# Reshaping an antibody interface against Hfq

The target is Hfq from Pseudomonas syringae pv. tomato, a bacterial RNA-binding protein that helps small RNAs pair with messenger RNAs. The site spans several strands, their neighboring loops and a short helix.

Target sequence: MSKGHSLQDPYLNTLRKEKVGVSIYLVNGIKLQGTIESFDQFVILLKNTVSQMVYKHAISTVVPVRPIRLPSATDADGADAEPGNA

The binder is an antibody Fv with a heavy chain (HC) and a light chain (LC), each numbered sequentially rather than by an antibody scheme.

Starting design: VH: QVQLVQSGAEVKKPGASVKVSCKASGYTFTSSIIHWVRQAPGQGLEWMGYIHPRFNYAEYNQKFKDRVTMTRDTSTSTVYMELSSLRSEDTAVYYCARLDPKDMSLDYWGQGTLVTVSS VL: DVVMTQSPLSLPVTLGQPASISCRSSQSLLDSDGNNLLHWFQQRPGQSPRRLIYKASNRDSGVPDRFSGSGSGTDFTLKISRVEAEDVGVYYCSQSLQPLLTFGGGTKVEIK

Modelled complex:
């Protein structure tokens, strides 16, 4: 899975809406686990026993505990991606 | 232009509380995190915590966790830091600073609020 | 937590001479895009801190080009090529790789 701009859009939103458990691996080797409570352009709020904020730039990879189905696998792969970095 | 304007200096007795305000302008208030940093006389910078106004979510330095509360009011674009059970060692200048989401660094700082705790 | 260590703590320097300040972190400050999330701040006497260098080597707007930042990973340096009287103050490094910010202890630059 990708962590770049795809982490901001349908992928993260699907994980959040379906409450899919995730493992988030940080660039410093730390592994975090929980569900995505909310997110914006630069942070993810991850929830397990407590909530914690994770900077997207510190994430190496996000691994869901189960496969997820993206909203569209067709011509919308880049067309509906909003360039949220402004 | 971005500005962070803090409330005025305060003199407090040990055991009291202080609430410092930081009014933001010149940017979308909910798009950035606000950090609080203090500096005791003649000493370095000490990080106290942050608040993310969009999520109304705060995390604190463990040293202050039981005595500090950070809140915000989106209608006035203002964050607050309240420190309770004051001690003389809490005498310091308290700064708010914005974390720039593009550079992930503290690009604008408030003017500072001196809090003096004396018996 | 990320520990930031600055040296020296005090740096007396002759006007017009170079100054060099070291900052070392307890872990790498490289983010997922290869940026070093290490920043330098200047605090002149009686003033708030001011951003000087961000992401290790980028000068903030209005910062003279005699200031430069370098380094990567865990070892970083702030250099002033020719110290001027207005450069007196305390310099701090800080990291923003993690939400819990940490600062170096500061380096006081003064004219001897």
């Amino acid at each position: 899975m990708s962590k770049g701009h795809s982490l901001q859009d349908p992928y993260l939103n699907t994980l959040r809406k379906e409450k899919v458990g995730v493992s988030i691996y940080l660039v410093n080797g730390i592994k975090l686990q929980g569900t995505i409570e909310s997110f914006d352009q630069f942070v993810i709020l991850l929830k397990n026993t407590v909530s914690q904020m994770v900077y997207k730039h510190a994430i190496s990879t996000v691994v869901p505990v189960r496969p997820i189905r993206l909203p569209s696998a067709t011509d919308a792969d880049g067309a509906d991606a909003e360039p949220g970095n402004a | 232009q971005v500005q962070l304007v803090q409330s005025g200096a305060e003199v407090k007795k040990p055991g009291a509380s202080v609430k410092v305000s930081c009014k933001a302008s010149g940017y979308t208030f909910t798009s950035s995190i606000i950090h609080w940093v203090r500096q005791a006389p003649g000493q370095g910078l000490e990080w106290m915590g942050y608040i993310h106004p969009r999520f109304n979510y705060a995390e604190y330095n463990q040293k202050f966790k039981d005595r500090v509360t950070m809140t915000r009011d989106t209608s006035t674009s203002t964050v607050y830091m309240e420190l309770s059970s004051l001690r003389s060692e809490d005498t310091a200048v308290y700064y708010c600073a914005r974390l720039d989401p593009k550079d992930m660094s503290l690009d604008y700082w408030g003017q500072g609020t001196l809090v003096t705790v004396s018996s | 937590d990320v520990v930031m260590t600055q040296s020296p703590l005090s740096l007396p320097v002759t006007l017009g001479q170079p100054a060099s300040i070291s900052c070392r972190s307890s872990q790498s400050l490289l983010d997922s895009d290869g940026n070093n999330l290490l920043h330098w701040f200047q605090q002149r006497p009686g003033q708030s801190p001011r951003r000087l260098i961000y992401k290790a080597s980028n000068r903030d707007s209005g910062v003279p080009d005699r200031f430069s930042g370098s380094g990567s990973g865990t070892d970083f340096t702030l250099k002033i090529s020719r110290v001027e009287a207005e450069d007196v103050g305390v310099y701090y490094c800080s990291q923003s790789l993690q939400p819990l910010l940490t600062f170096g202890g500061g380096t006081k630059v003064e004219i001897k």

Every structure and binding effect here is computed; none is measured.

At the start, the second HC binding loop lies across target residues D40, V43, L45 and M53. The third reaches target F42, Y55 and H57, while the LC loops gather around that same histidine. Each variant is built on the best design so far, called the parent, and compared with it.

## Variant 1

Is predicted binding lower or higher after HC I33K and LC S32D? Much lower, and the parent stays.

In the parent, HC I33 grazes target V43, M53 and Y55, while LC S32 hydrogen-bonds to the backbone of target H57. The variant cannot be placed reliably, so its contacts are unknown. Lysine beside a hydrophobic patch could be costly, as could aspartate near backbone carbonyls.

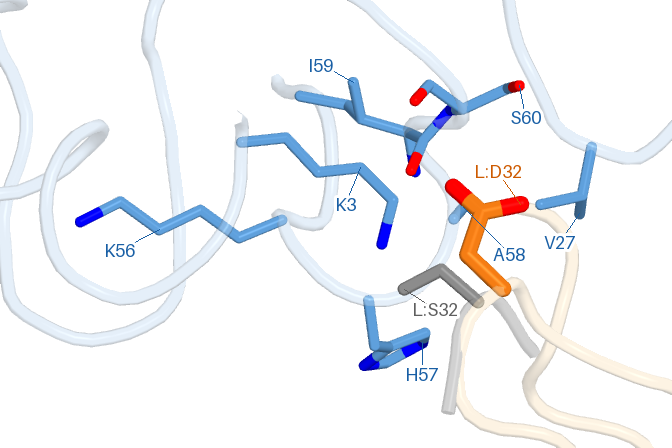
LC S32D is laid onto the parent's pose near target K56, H57 and A58, with the old side chain gray, the new one orange and target residues blue. In every panel, a dashed line is a polar contact in that particular model; the description keeps to bonds found in a majority of the models.

## Variant 2

Should you prioritize LC S32Y with LC L97I? There is no particular reason to: predicted binding is about the same, so the parent is kept.

The tyrosine preserves the backbone-to-backbone hydrogen bond with target H57 and rests against target K3, V27 and S60. The isoleucine loses leucine's close fit against target V27 and A58, along with its backbone bond to H57. Gains and losses may cancel.

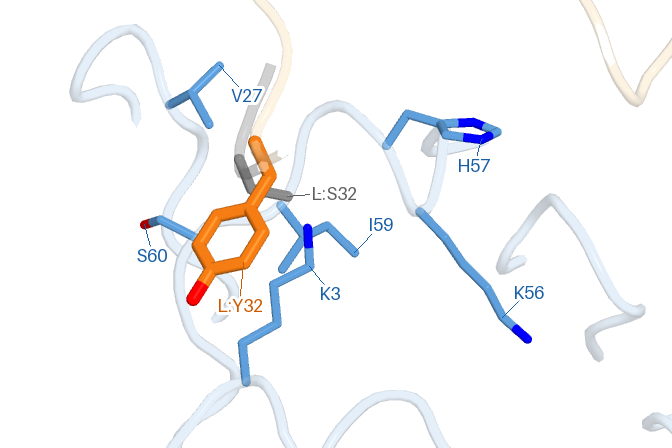
LC S32Y is shown with target K3, V27, H57 and S60.

## Variant 3

Do HC F55S and LC P99D weaken predicted binding? Yes, sharply, and both are dropped.

The parent's HC F55 covers target S38, F39, D40 and V43, and LC P99 sits against target M53 and Y55. No dependable complex emerges for the variant. Both substitutions trade nonpolar packing surface for a polar group, which probably suits these patches poorly.

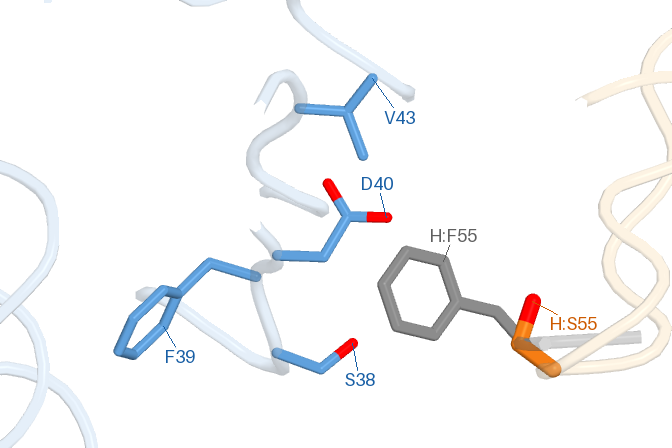
HC F55S is overlaid on the parent's pose beside target S38, F39, D40 and V43.

## Variant 4

Does modelled binding rise or fall with HC R54I and HC P101E? It falls a long way, leaving the parent in place.

HC R54 lightly touches target D40 in the parent, and HC P101 leans on target F42. The new arrangement is uncertain, but removing a positive charge and adding a negative one may be unfavorable near an acidic target loop.

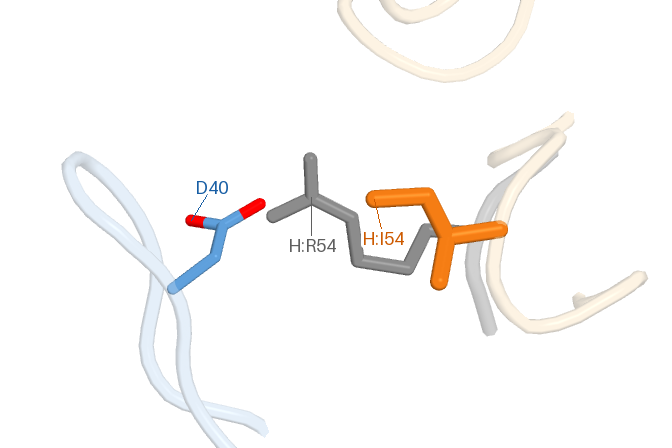
HC R54I is placed on the parent's pose near target D40.

## Variant 5

Is a variant with HC S31L, HC S32T and LC D31E worth prioritizing? No, predicted binding drops steeply, so it is set aside.

Neither HC serine makes a steady target contact in the parent, whereas LC D31 lies against target H57. The longer glutamate might fit badly, or the HC substitutions might distort their loop. Without a reliable structure, the cause stays open.

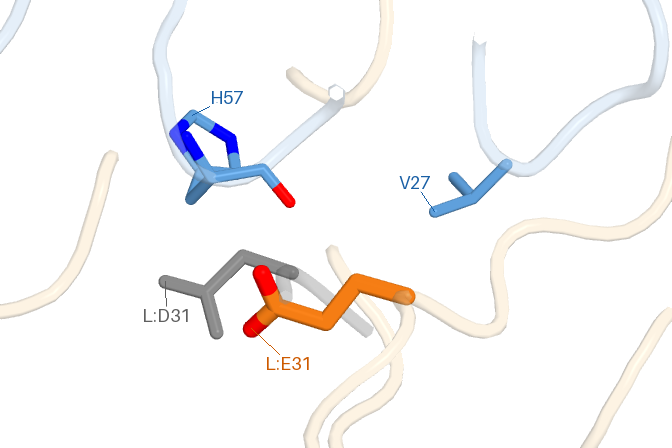
LC D31E appears with target V27 and H57.

## Variant 6

Are HC I33V, HC H52V and LC D31Y expected to weaken binding? Yes, greatly, and none is kept.

In the parent, HC H52 hydrogen-bonds to target D40 and touches M53, HC I33 makes only glancing contacts, and LC D31 meets target H57. The variant has no convincing placement. Valine cannot supply histidine's side-chain hydrogen bond, and tyrosine may crowd target H57.

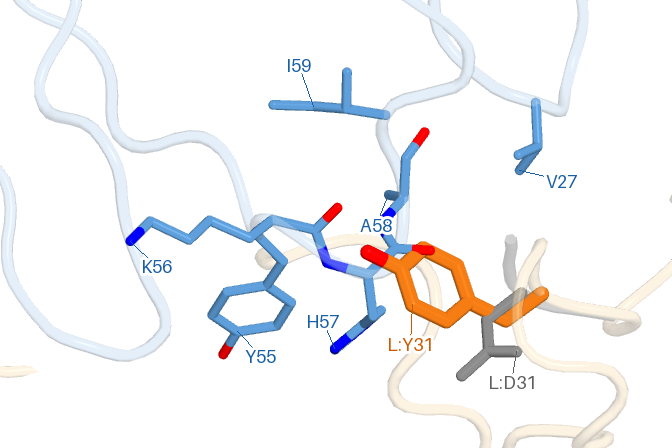
LC D31Y is laid onto the parent's pose near target V27, Y55 and H57.

## Variant 7

Is computed binding lower or higher after HC R54L and HC F55R? Far lower, so the parent stands.

The pair removes both the arginine near target D40 and the ring covering target S38, F39, D40 and V43. A new arginine beside D40 might look attractive, but no trustworthy complex results. Possibly the charge cannot make up for the lost packing.

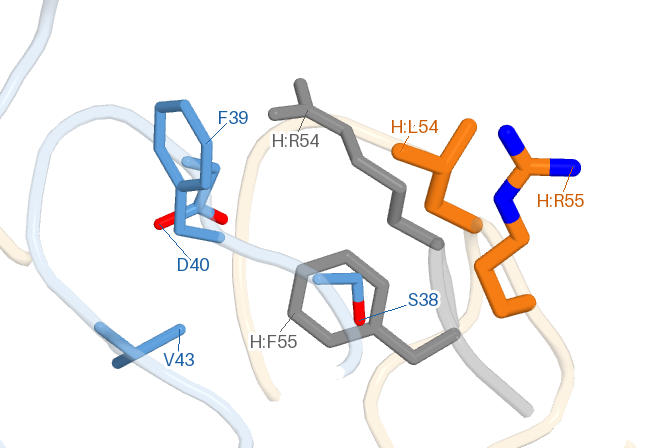
HC F55R and HC R54L are overlaid on the parent's pose with target S38, F39, D40 and V43.

## Variant 8

Should HC Y57W, HC L99F and LC P99G be a priority? No, the combination is predicted to bind much worse and is discarded.

The parent's HC Y57 lies along target L45, S51 and M53 and hydrogen-bonds to the S51 backbone. HC L99 skims target Y55, which LC P99 contacts along with M53. The variant's contacts are unresolved. Tryptophan may be too bulky, while glycine gives up proline's packing surface and rigidity.

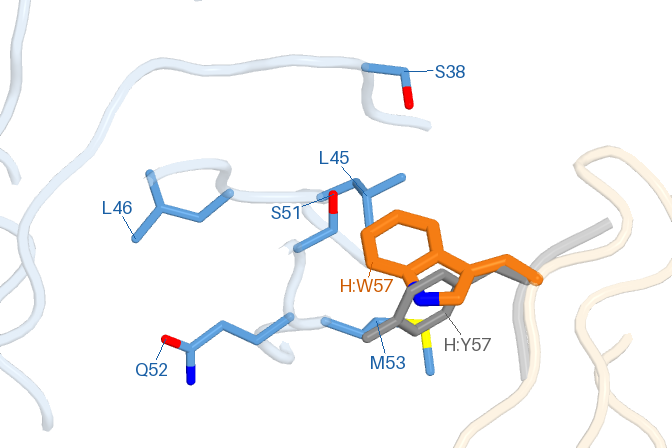
HC Y57W is set onto the parent's pose beside target L45, S51, Q52 and M53.

## Variant 9

Do HC Y57F, HC L99F and HC P101N weaken predicted binding? No, they strengthen it, and this variant becomes the parent.

HC F57 loses the hydrogen bond to target S51 but nestles against L45, S51 and Q52. HC F99 now presses on target Y55, which leucine only skimmed, and HC N101 maintains the contact with target F42. Elsewhere, LC D33 gains a hydrogen bond to target H57, LC L37 and LC S96 lose their contacts with it, and HC H52 comes away from target M53.

Closer aromatic packing could explain the gain, although no substitution is tested alone. HC L99F also appears in variant 8, a reminder that a poor combination can contain a usable substitution.

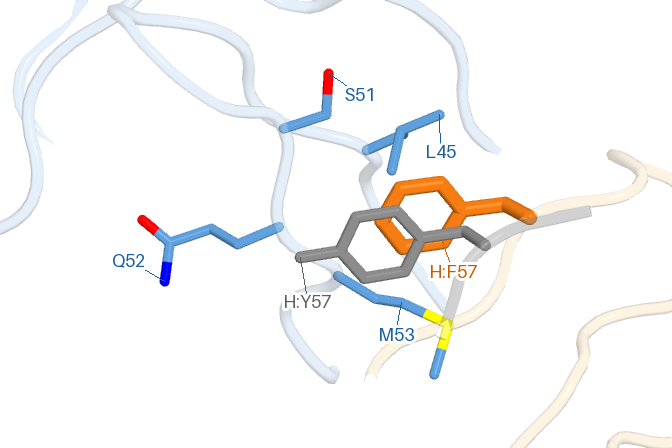
HC Y57F is shown against target L45, S51, Q52 and M53.

## Variant 10

Is predicted binding weaker or stronger with HC Y50D and HC F55L? Much weaker, so neither is carried forward.

HC Y50 rests on target M53 in the parent, and HC F55 covers the patch around target V43. No reliable binding arrangement is found. Aspartate is probably a poor partner for methionine, and leucine may not match the ring's flat surface.

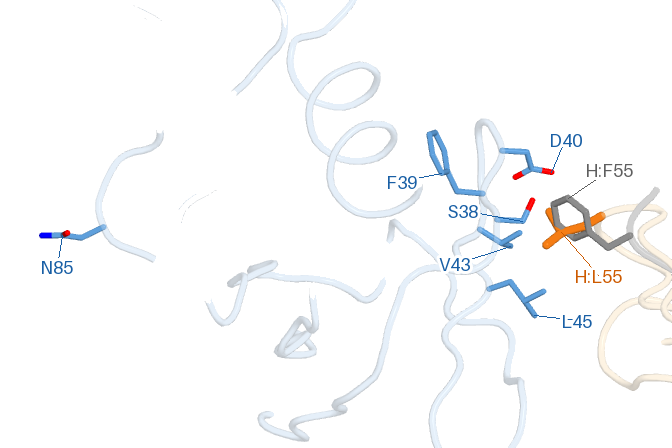
HC F55L appears beside target S38, F39, D40 and V43.

## Variant 11

Should you favor HC F55Y, LC Q98H and LC P99T when choosing what to make? No, modelled binding falls heavily, and the parent remains.

LC Q98 only brushes target N28, I30 and Y55, but HC F55 and LC P99 are both closely engaged. The added hydroxyl or the lost proline ring might disrupt their fit, though the variant's structure is too uncertain to tell.

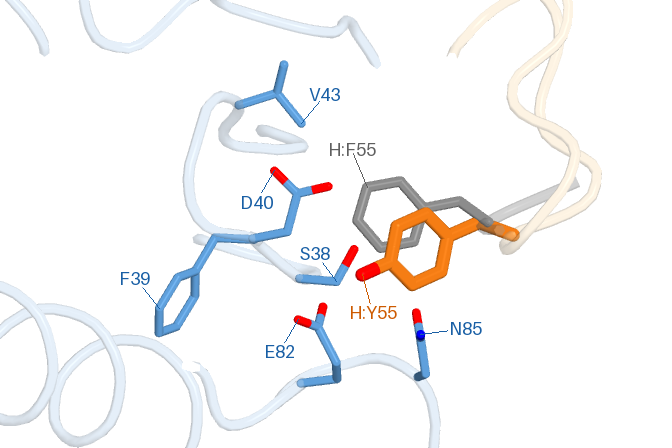
HC F55Y is laid onto the parent's pose near target S38, F39, D40 and V43.

## Variant 12

Do LC S96T and LC Q98L weaken binding in the prediction? No, it looks unaffected, and the parent is retained.

LC T96 grazes target Y55 just as serine does, and LC L98 makes only light contact with target L26, N28 and Y55. Such loose contacts may explain the tolerance. A salt bridge appears between HC R54 and target D40 without a clear overall benefit.

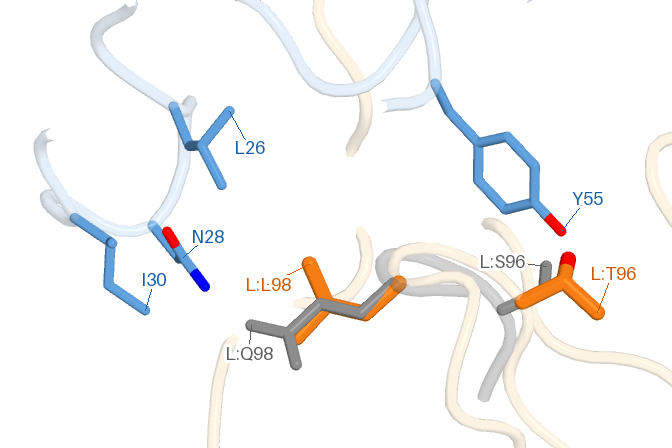
LC Q98L and LC S96T are shown with target L26, N28, I30 and Y55.

## Variant 13

Is expected binding lower or higher after HC F57L, LC D31E and LC P99A? Far lower, and all are dropped.

In the parent, HC F57 meets target L45, S51 and Q52, LC D31 meets target H57, and LC P99 meets target M53 and Y55. The variant cannot be positioned with confidence. Leucine and alanine may leave gaps, and LC D31E recurs from variant 5, making it suspect without isolating it.

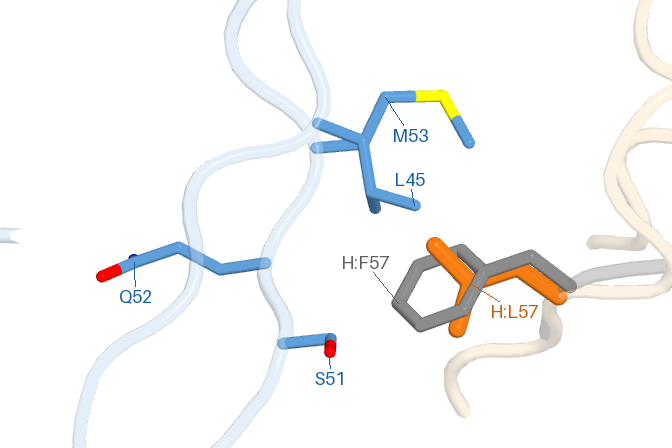
HC F57L appears with target L45, S51, Q52 and M53.

## Variant 14

Does HC D100N with LC Q98L deserve priority? Yes, predicted binding rises, and both substitutions enter the parent.

HC position 100 has no steady target contact before or after, and LC L98 touches the target as lightly as glutamine does. The hydrogen bond from HC E59 to the backbone of target M53, seen at the start, shows up again.

The substituted residues' contacts do not explain the gain. Since LC Q98L also occurs in the neutral variant 12, removing the HC charge may be what helps, perhaps by altering the loop.

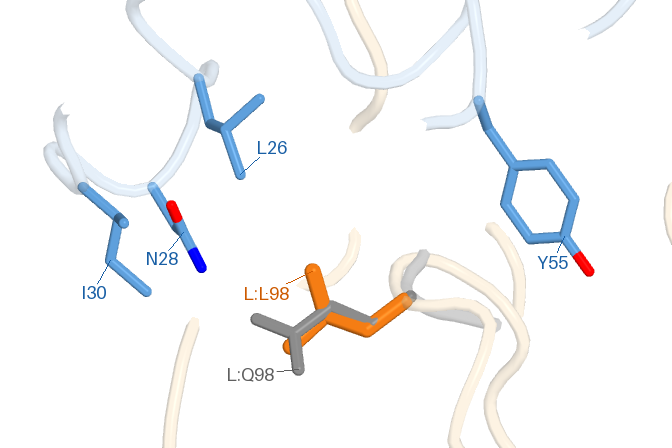
LC Q98L is shown near target L26, N28, I30 and Y55.

## Variant 15

Do HC Y50F, HC M104P and LC S32N weaken computed binding? No, they strengthen it, and all are kept.

HC F50 stays against target M53. HC P104 retains methionine's contact with target H57 but gives up Y55. LC N32 keeps the backbone-to-backbone bond with target H57, rests against that residue, and hydrogen-bonds to the backbones of target K56 and I59.

Around target H57, LC L37 regains its packing, the backbones of LC S96 and L97 form hydrogen bonds, and the LC D33 bond disappears. Asparagine's amide can both donate and accept hydrogen bonds, which plausibly suits exposed backbone, and proline may steady its loop. The credit belongs to the combination.

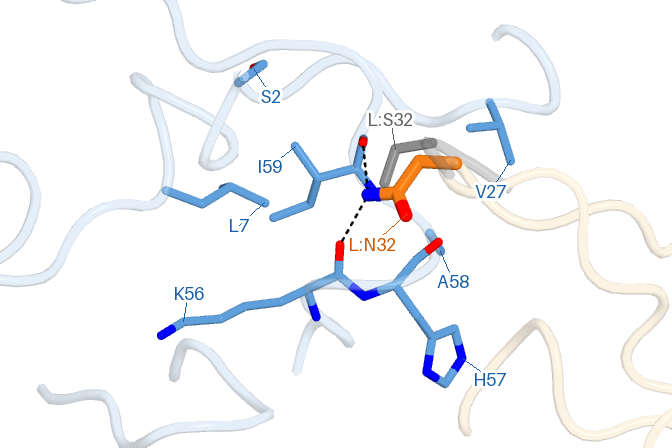
LC S32N appears with target K56, H57, A58 and I59.

## The resulting design

Variant 15 is the best overall and is predicted to bind far better than the start, with a confidently modelled interface. It carries HC Y50F, Y57F, L99F, D100N, P101N and M104P, plus LC S32N and Q98L.

Final design: VH: QVQLVQSGAEVKKPGASVKVSCKASGYTFTSSIIHWVRQAPGQGLEWMGFIHPRFNFAEYNQKFKDRVTMTRDTSTSTVYMELSSLRSEDTAVYYCARFNNKDPSLDYWGQGTLVTVSS VL: DVVMTQSPLSLPVTLGQPASISCRSSQSLLDNDGNNLLHWFQQRPGQSPRRLIYKASNRDSGVPDRFSGSGSGTDFTLKISRVEAEDVGVYYCSQSLLPLLTFGGGTKVEIK

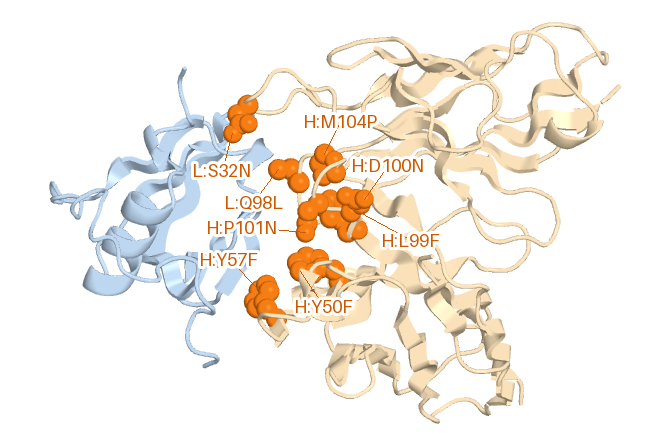
The whole final complex shows the target in pale blue and the binder in pale orange, with side chains that differ from the start as orange spheres.

## What Hfq wants from a binder

Along the target's strands, the predictions favor aromatic packing: HC F50 on M53, HC F55 on S38 through D40 and V43, HC F57 on L45 and S51 through M53, and HC F99 on Y55. LC P99 adds a compact ring against target M53 and Y55, while HC N101 and K102 meet target F42.

Around target H57, they favor an amide at LC 32 to bond with the target's backbone, backbone hydrogen bonds from LC S96 and L97, and close packing from LC D31, LC L37 and HC P104. Polar side chains also link HC H52 to target D40, HC E59 to the target M53 backbone, and LC Q27 to target N28.

The predictions argue against replacing HC F55, LC P99 or LC D31, since every variant that does so fares far worse, and against putting charges at HC 33 or HC 50 beside target M53. All of these substitutions come in combinations, so the advice for any single position remains an inference.